Fitting a helical minibinder to an HxlR-family regulator

A protein surface that mixes oily side chains with charged ones sets a binder two tasks at once: cover the nonpolar parts, and leave each charge with either water or a partner. This site, on an HxlR-family DNA-binding transcriptional regulator from Pseudomonadota, has tryptophan, phenylalanine and leucine alongside arginine and lysine.

The target sequence: MQGPDGTHCPQCGQINEVLSRVGDRWSVLIVFSLLSGKMRFNELKRQLGISQRMLSLSLRHMERDGLVSRTQYPTIPPKVEYALTDLGLSFAGPVKGMAQWALDNLTTIDSARTAFDAEQGEEA

The starting binder, 64 residues long: SLSRRHKEALYGFSTSMAKEIVADIRADRGLAGDEDGAEEERRETLAMAKLIFKLWVDLLESNQ

Backbone model:
Amino acid sequence: MQGPDGTHCPQCGQINEVLSRVGDRWSVLIVFSLLSGKMRFNELKRQLGISQRMLSLSLRHMERDGLVSRTQYPTIPPKVEYALTDLGLSFAGPVKGMAQWALDNLTTIDSARTAFDAEQGEEA
Amino acid sequence: SLSRRHKEALYGFSTSMAKEIVADIRADRGLAGDEDGAEEERRETLAMAKLIFKLWVDLLESNQ
């Protein structure tokens, strides 16, 4: 990943990946689903209506990023559960903050859009 | 707690997000653009929008 001035910046790629998680709808929904506690794979699949393939890929990516932990219990039959790590829990804070900012500023944003659209109409 | 105006905005966003998610699910199942499934797609989108809305409300009204 190239840096802002065209040089290599390894941390810029990592920052871009983290920021992309805010916009990744599956990552966000999985985090939200796990805020209430750990869940088994099939419970998540049923709740989200997601295919097994899509859920498995998303959970693998989130586990690799350190947001989710996978625990296999030696029960009969074997039980696998997913939970948020401390890092995964902390991810909800920035997401909540951005959503709250948007909600708090709806009127200001709407006014700006209306003014812009009126100026475009006058130029037409 | 969230105001009525904020909940209305959240539901609108949740519906938009639900439409994209259901489209992805249906494309993964080979059903993209299937006009015979339009009513089922609408039902799936509504159910997903309600789920997404509940999750957002739970997050935004929490003390996290």

Every structure and outcome here is a model's prediction, and none is a laboratory measurement.

On the binder's first helix, Met17, Ile21 and Ile25 cover the target's Arg25, Trp26 and Leu29. Binder Glu20 and Asp24 form salt bridges with that arginine, while Asp28 pairs with target Arg53. On the second helix, Leu55, Trp56 and Leu59 gather around target Phe32. Each candidate is made from the best design so far and compared with it.

The first candidate, I21W, scores below the starting design. Binder Ile21 rests against target Arg25 and Trp26, and with tryptophan there the model cannot place the binder reliably. The large indole ring probably crowds these neighbors.

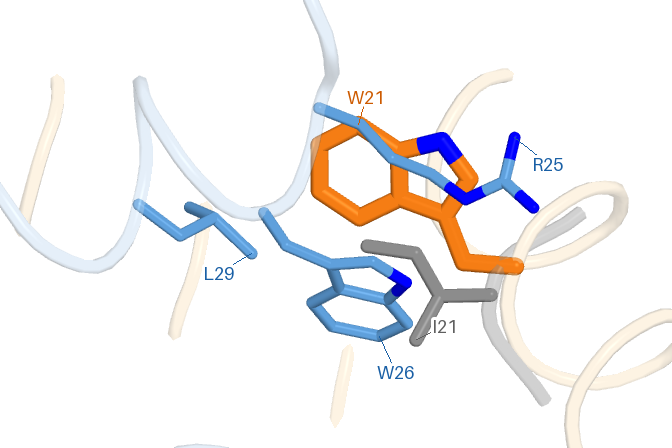
I21W, with the old side chain in gray, the new one in orange, and target Arg25, Trp26 and Leu29 in blue. Throughout, dashed lines are the polar contacts of just the one model drawn; the text goes by what most predictions agree on, which may be fewer bonds.

E20Y + D24E + D28Y + L55Y is strongly disfavored by the calculation. No dependable binding geometry emerges. Tyrosines replace acids that paired with target Arg25 and Arg53, so lost charge pairing is a plausible cause, though the four changes cannot be separated.

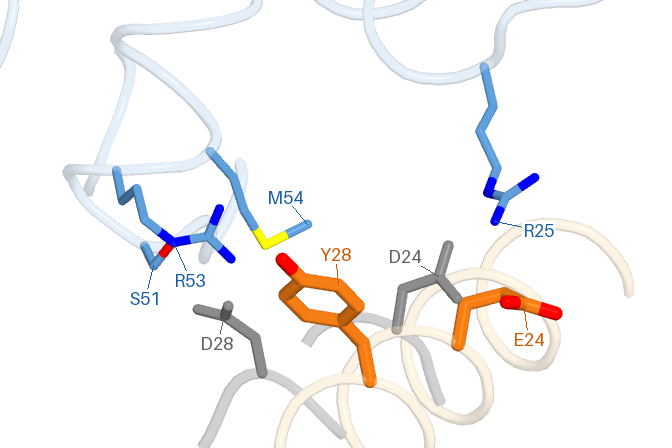
D28Y and D24E, laid onto the earlier design's pose, near target Arg25, Ser51, Arg53 and Met54.

E20D + E35D + L55F + L60F is predicted to be harmless, scoring about level with the start, and is not kept. Binder Phe55 reaches beyond target Phe32 to Leu29 and Ser33, and binder Phe60 spreads from target Gln100 onto Lys96, Ala99 and Leu103. However, the binder's shorter Asp20 loses the salt bridge to target Arg25, while position 35 stays out of contact. Gains and losses may cancel.

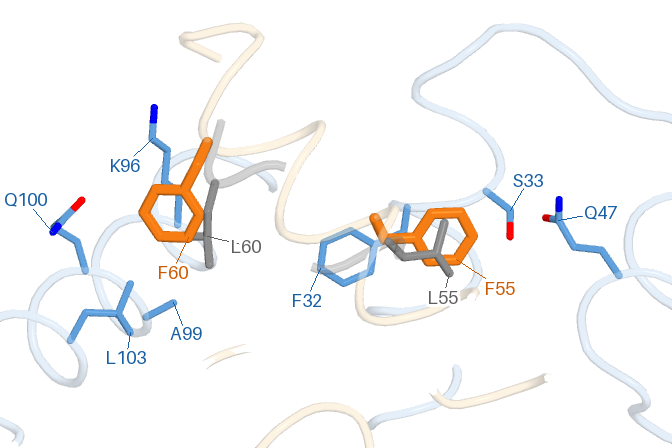
L60F and L55F with target Phe32, Ser33, Lys96, Ala99, Gln100 and Leu103.

With E20Q + I21W + L55Q + S62R, the design is a much poorer predicted binder. Its placement is uncertain. Besides repeating the tryptophan at 21, it neutralizes a partner of target Arg25, puts a polar amide by target Phe32 and brings positive charge toward target Lys96. Any of these could contribute.

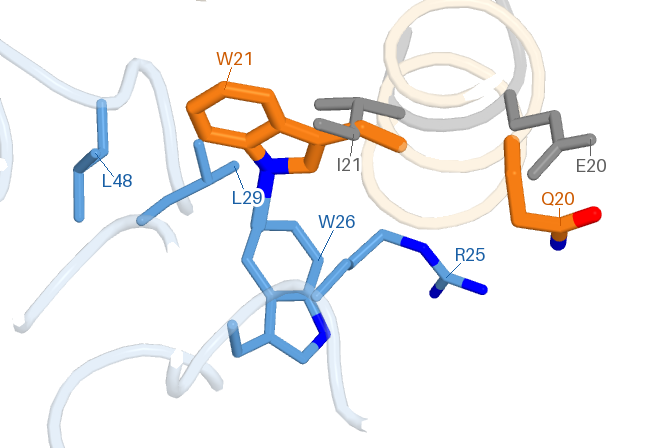
I21W and E20Q beside target Arg25, Trp26, Leu29 and Leu48.

A9T + I25R + L51V + L60Q scores far below the start. The model finds no convincing complex. Binder Ile25 and Leu60 lie against target Trp26 and Gln100, respectively, and making them polar may weaken that packing, as may shortening binder Leu51 beside target Gln47 and Leu48.

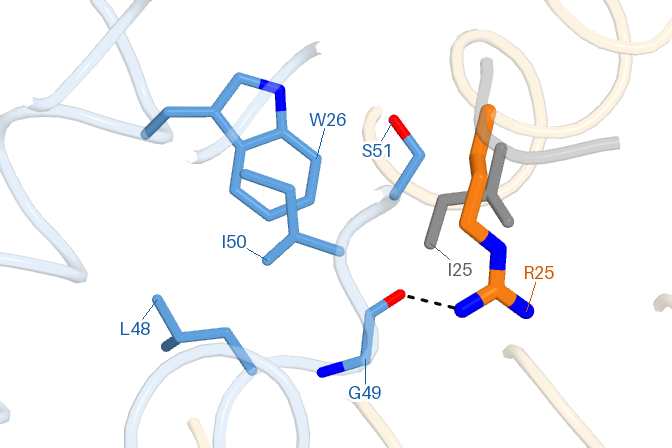
I25R near target Trp26, Gly49, Ile50 and Ser51.

H6Q + I21A + I25L + L60M scores far above the start and becomes the best design so far. Binder Gln6 keeps histidine's contacts with target Leu103 and adds a hydrogen bond to Asp104. The binder's small Ala21 gives up target Arg25 but still touches Trp26, while binder Leu25 extends from that tryptophan to target Ile50 and Met54. Binder Asp24 also gains a hydrogen bond to the tryptophan.

On the binder's second helix, Met60 lies across target Lys96, Ala99 and Gln100, and its backbone hydrogen bonds to the lysine. Less bulk at 21 may let the first helix settle while the other side chains cover more surface, but the credit belongs to the group. All four changes are carried forward.

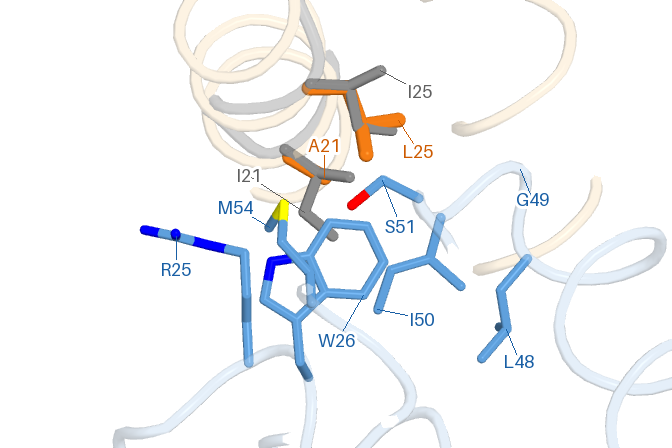
I25L and I21A with target Arg25, Trp26, Ile50 and Met54.

M60R is predicted to be very harmful. Arginine hydrogen bonds to target Gln100, but loses methionine's packing and the backbone bond to target Lys96. Farther away, binder Gln6 lets go of target Asp104. Lysine and glutamine have hydrocarbon stems beneath their polar tips, and this patch seems to prefer a nonpolar partner for those stems.

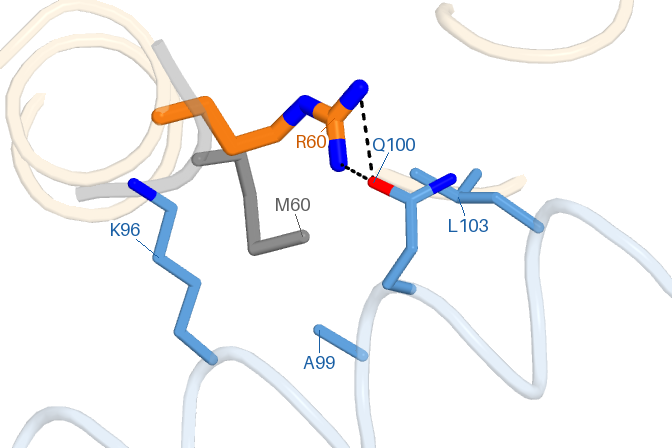
M60R beside target Lys96, Ala99, Gln100 and Leu103.

The calculation heavily disfavors L51Q + L55F + M60D + N63Y. The binder has no well-defined position. Aspartate at 60 might look like a partner for target Lys96, but it offers little of methionine's nonpolar surface, and glutamine at 51 removes another oily contact. These are likelier causes than binder Phe55, which appeared earlier in a harmless combination.

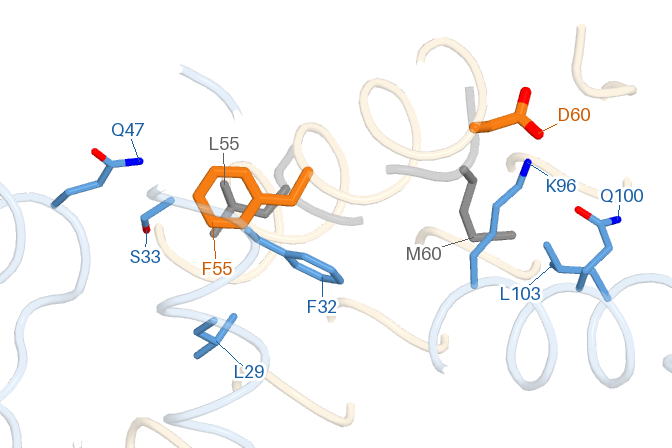
L55F and M60D with target Leu29, Phe32, Lys96 and Gln100.

D24T + M48Y + L51Y + M60Q falls far below the best design so far. Without a trustworthy complex, only the old contacts offer clues. Threonine cannot reproduce binder Asp24's salt bridge to target Arg25, position 60 again turns polar, and the tyrosines add bulk near target Leu48.

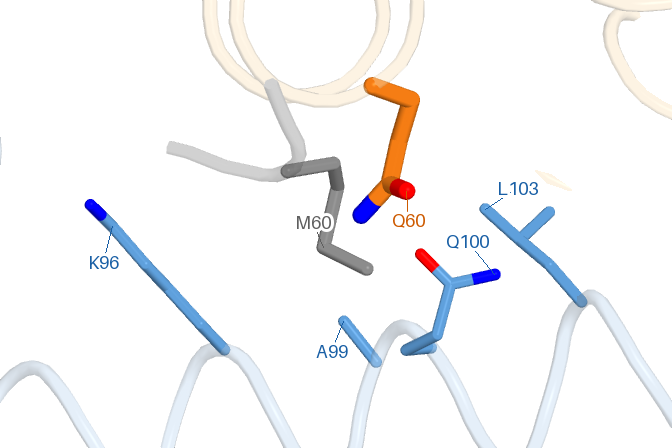
M60Q near target Lys96, Ala99, Gln100 and Leu103.

M17R + E20L + A21L + L51F gives a far poorer predicted binder. Binder Met17 sits against target Arg25 and Leu29, whereas Arg17 only grazes the region, perhaps repelled by the like charge. Binder Leu20 forfeits the salt bridge to the same target arginine. Binder Leu21 adds contact with it, and Phe51 keeps leucine's partners, target Gln47 and Leu48, but these apparently do not compensate.

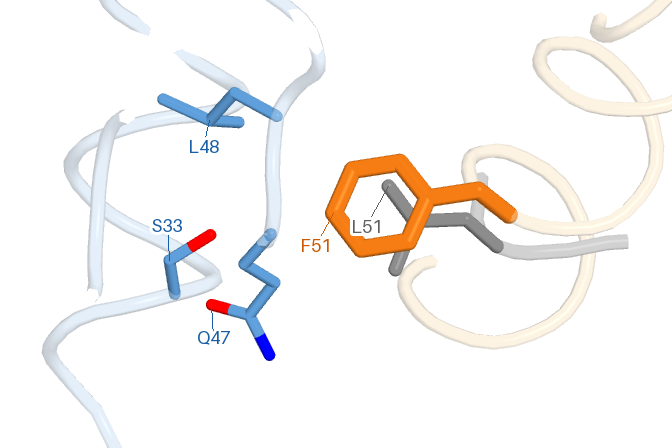
L51F beside target Ser33, Gln47 and Leu48.

I52M is disfavored by the calculation. Both side chains touch target Leu29, yet on the binder's other helix Glu20 stops packing against target Arg25 and Asp24 loses its hydrogen bond to target Trp26. The stiffer, branched isoleucine may hold the helices in a better arrangement than flexible methionine does.

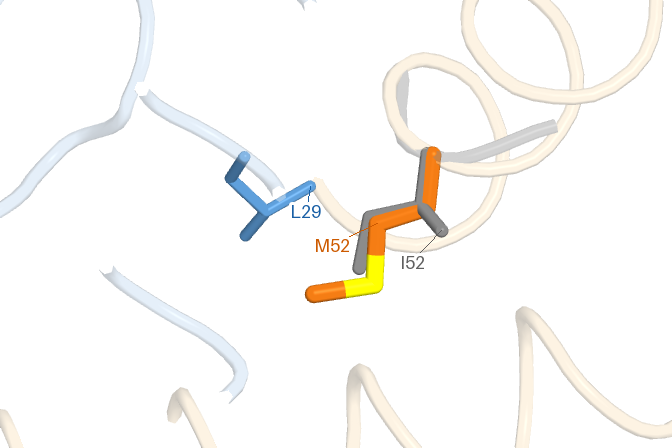
I52M next to target Leu29.

L25K + E41I + L55F + M60L scores below the best design so far. Binder Lys25 keeps target Trp26 and Ile50 and hydrogen bonds to the backbone of target Gly49, but no longer covers target Met54. Binder Leu60 retains the packing at its site without the backbone bond to target Lys96. Binder Phe55 again broadens its contact around target Phe32, and binder Ile41 makes no lasting contact.

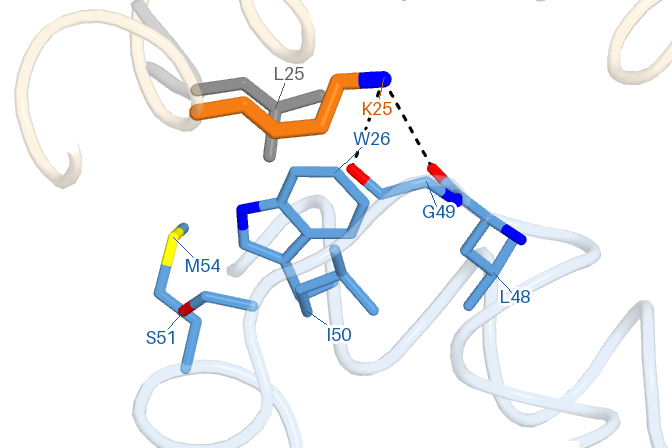
L25K with target Trp26, Gly49, Ile50 and Met54.

M17I + D24N + L25W + L59Y makes the design a much poorer predicted binder. The model cannot settle on how the two proteins meet. Asparagine at 24 lacks the charge that pairs with target Arg25. Large rings replace the binder's leucines beside target Trp26 and Phe32, and isoleucine at 17 has less reach than the methionine spanning target Arg25 and Leu29. Lost charge and poor fit are both plausible, and this candidate does not distinguish them.

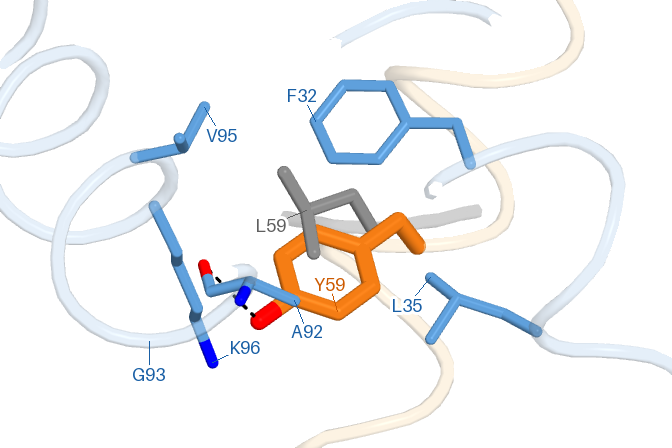
L59Y with target Phe32, Leu35, Ala92, Val95 and Lys96.

L25K alone is predicted to be very harmful. The lysine again bonds to the target's Gly49 backbone, but now lies against target Ser51, abandoning Trp26, Ile50 and Met54. Binder Asp24 shifts from target Arg25 and Trp26 to Ser51 and Arg53, and binder Asp28 loses its own bond to that serine. A new hydrogen bond seems a poor trade for leucine's packing. The earlier combination containing L25K falls less far, so its other changes apparently soften the loss.

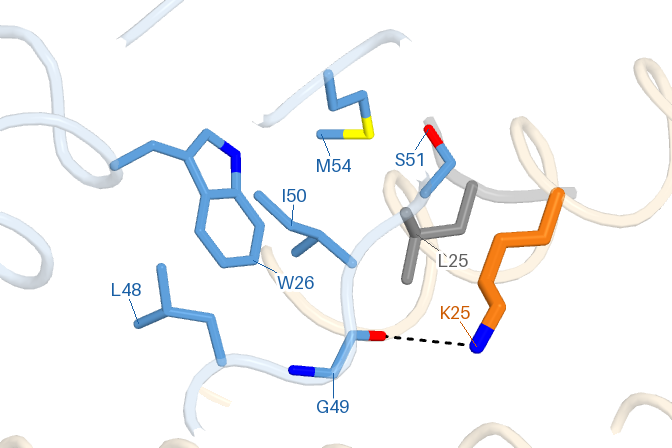
L25K near target Trp26, Gly49, Ile50, Ser51 and Met54.

R5Y + Q6W + M17D + D28A scores far below the best design so far. No reliable complex is modelled, so the explanation rests on what is removed. Alanine cannot make binder Asp28's salt bridge to target Arg53 or its hydrogen bond to target Ser51. Aspartate at 17 puts a charge where methionine covers target Leu29, and a bulky tryptophan replaces the glutamine that bonds to target Leu103 and Asp104. The harm could come from several places along the helix.

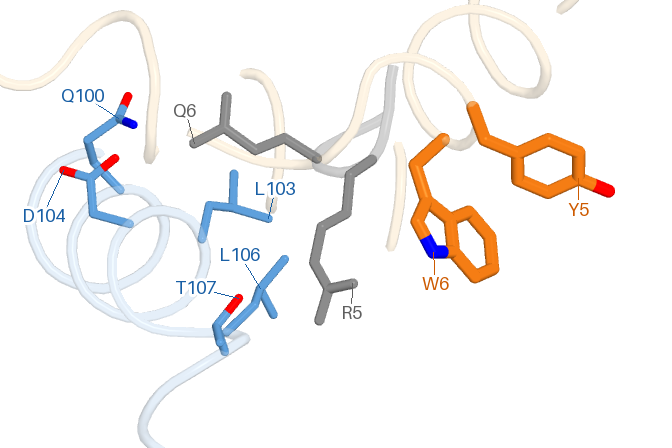
Q6W and R5Y, laid onto the earlier design's pose, near target Gln100, Leu103, Asp104, Leu106 and Thr107.

On its own, R5H is predicted to be harmless, scoring about the same as the best design so far, and is not kept. Binder Arg5 only brushes target Leu106 and Thr107, while histidine rests more fully against the leucine. An extra contact at this edge of the interface seems to count for little.

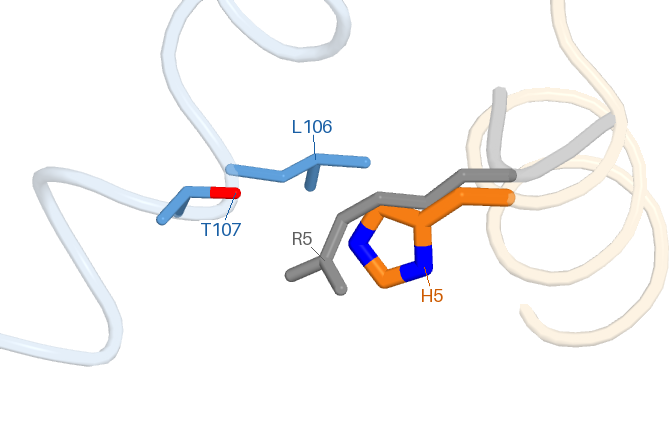
R5H beside target Leu106 and Thr107.

K7L is favored by the calculation and is carried forward into a new best design so far. Neither lysine nor leucine at binder position 7 touches the target consistently, so the contacts do not explain the gain. Leucine suits helices well, and the change removes a positive charge from a stretch rich in them, which might steady the binder's own fold. That remains a guess.

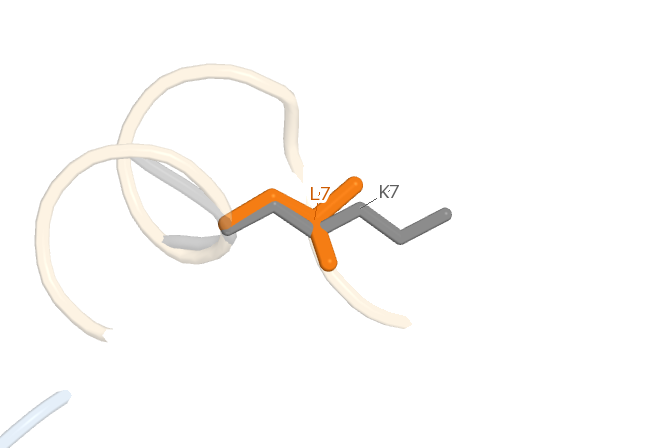
K7L on the binder, with no target residue close enough to be drawn.

The calculation strongly disfavors A21V. Binder Ala21 sits against target Trp26, and with valine in its place the binder's position becomes uncertain. Valine adds just two methyl groups, but they branch close to the backbone, where they may crowd the tryptophan, and valine suits a helix less well than alanine does. Size is unlikely to be the whole story, since designs with isoleucine or leucine here still form a defined complex, though they too score well below the best alanine designs.

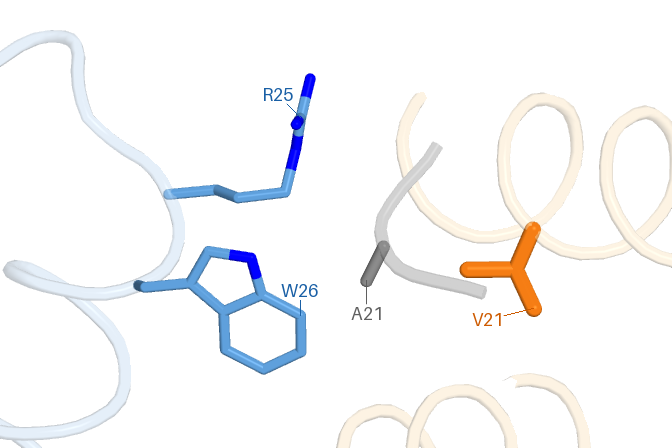
A21V, laid onto the earlier design's pose, next to target Arg25 and Trp26.

The best design overall carries H6Q + K7L + I21A + I25L + L60M. It is a far better predicted binder than the start, and the model is confident about its interface.

The final sequence: SLSRRQLEALYGFSTSMAKEAVADLRADRGLAGDEDGAEEERRETLAMAKLIFKLWVDLMESNQ

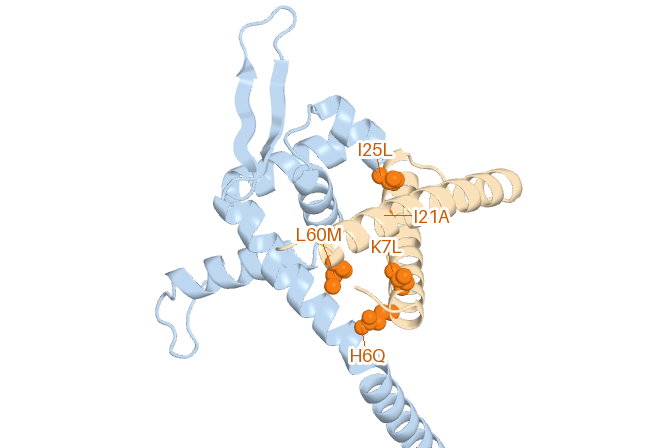
The whole final complex, with the target in pale blue, the binder in pale orange, and the side chains that differ from the start as orange spheres.

For this target, the predictions favor a first helix that combines acids with closely fitted nonpolar side chains. Binder Glu20 and Asp24 pair with target Arg25, and binder Asp28 with target Arg53, although these acids are only ever changed alongside other residues. Among them, binder Met17 covers target Arg25 and Leu29, a small alanine at 21 leaves room for target Trp26, and leucine at 25 spans that tryptophan and target Ile50 and Met54. Near the start of the helix, binder Gln6 offers a hydrogen bond to target Asp104, and leucine is favored over lysine at 7 despite making no steady contact.

On the second helix, the predictions favor a continuous nonpolar face. Binder Leu51 meets target Gln47 and Leu48, and isoleucine at 52 is preferred to methionine against target Leu29. Binder Leu55, Trp56 and Leu59 surround target Phe32, and binder Met60 covers target Ala99 and the stems of Lys96 and Gln100.

The clearest things to avoid, each shown by a single change, are added bulk at binder position 21 and a positive charge at 25 or 60. The combined changes also argue, less directly, against removing the acids or making the second helix's face polar. At 25 and 60, designs that gain a hydrogen bond by giving up nonpolar packing are poorer predicted binders.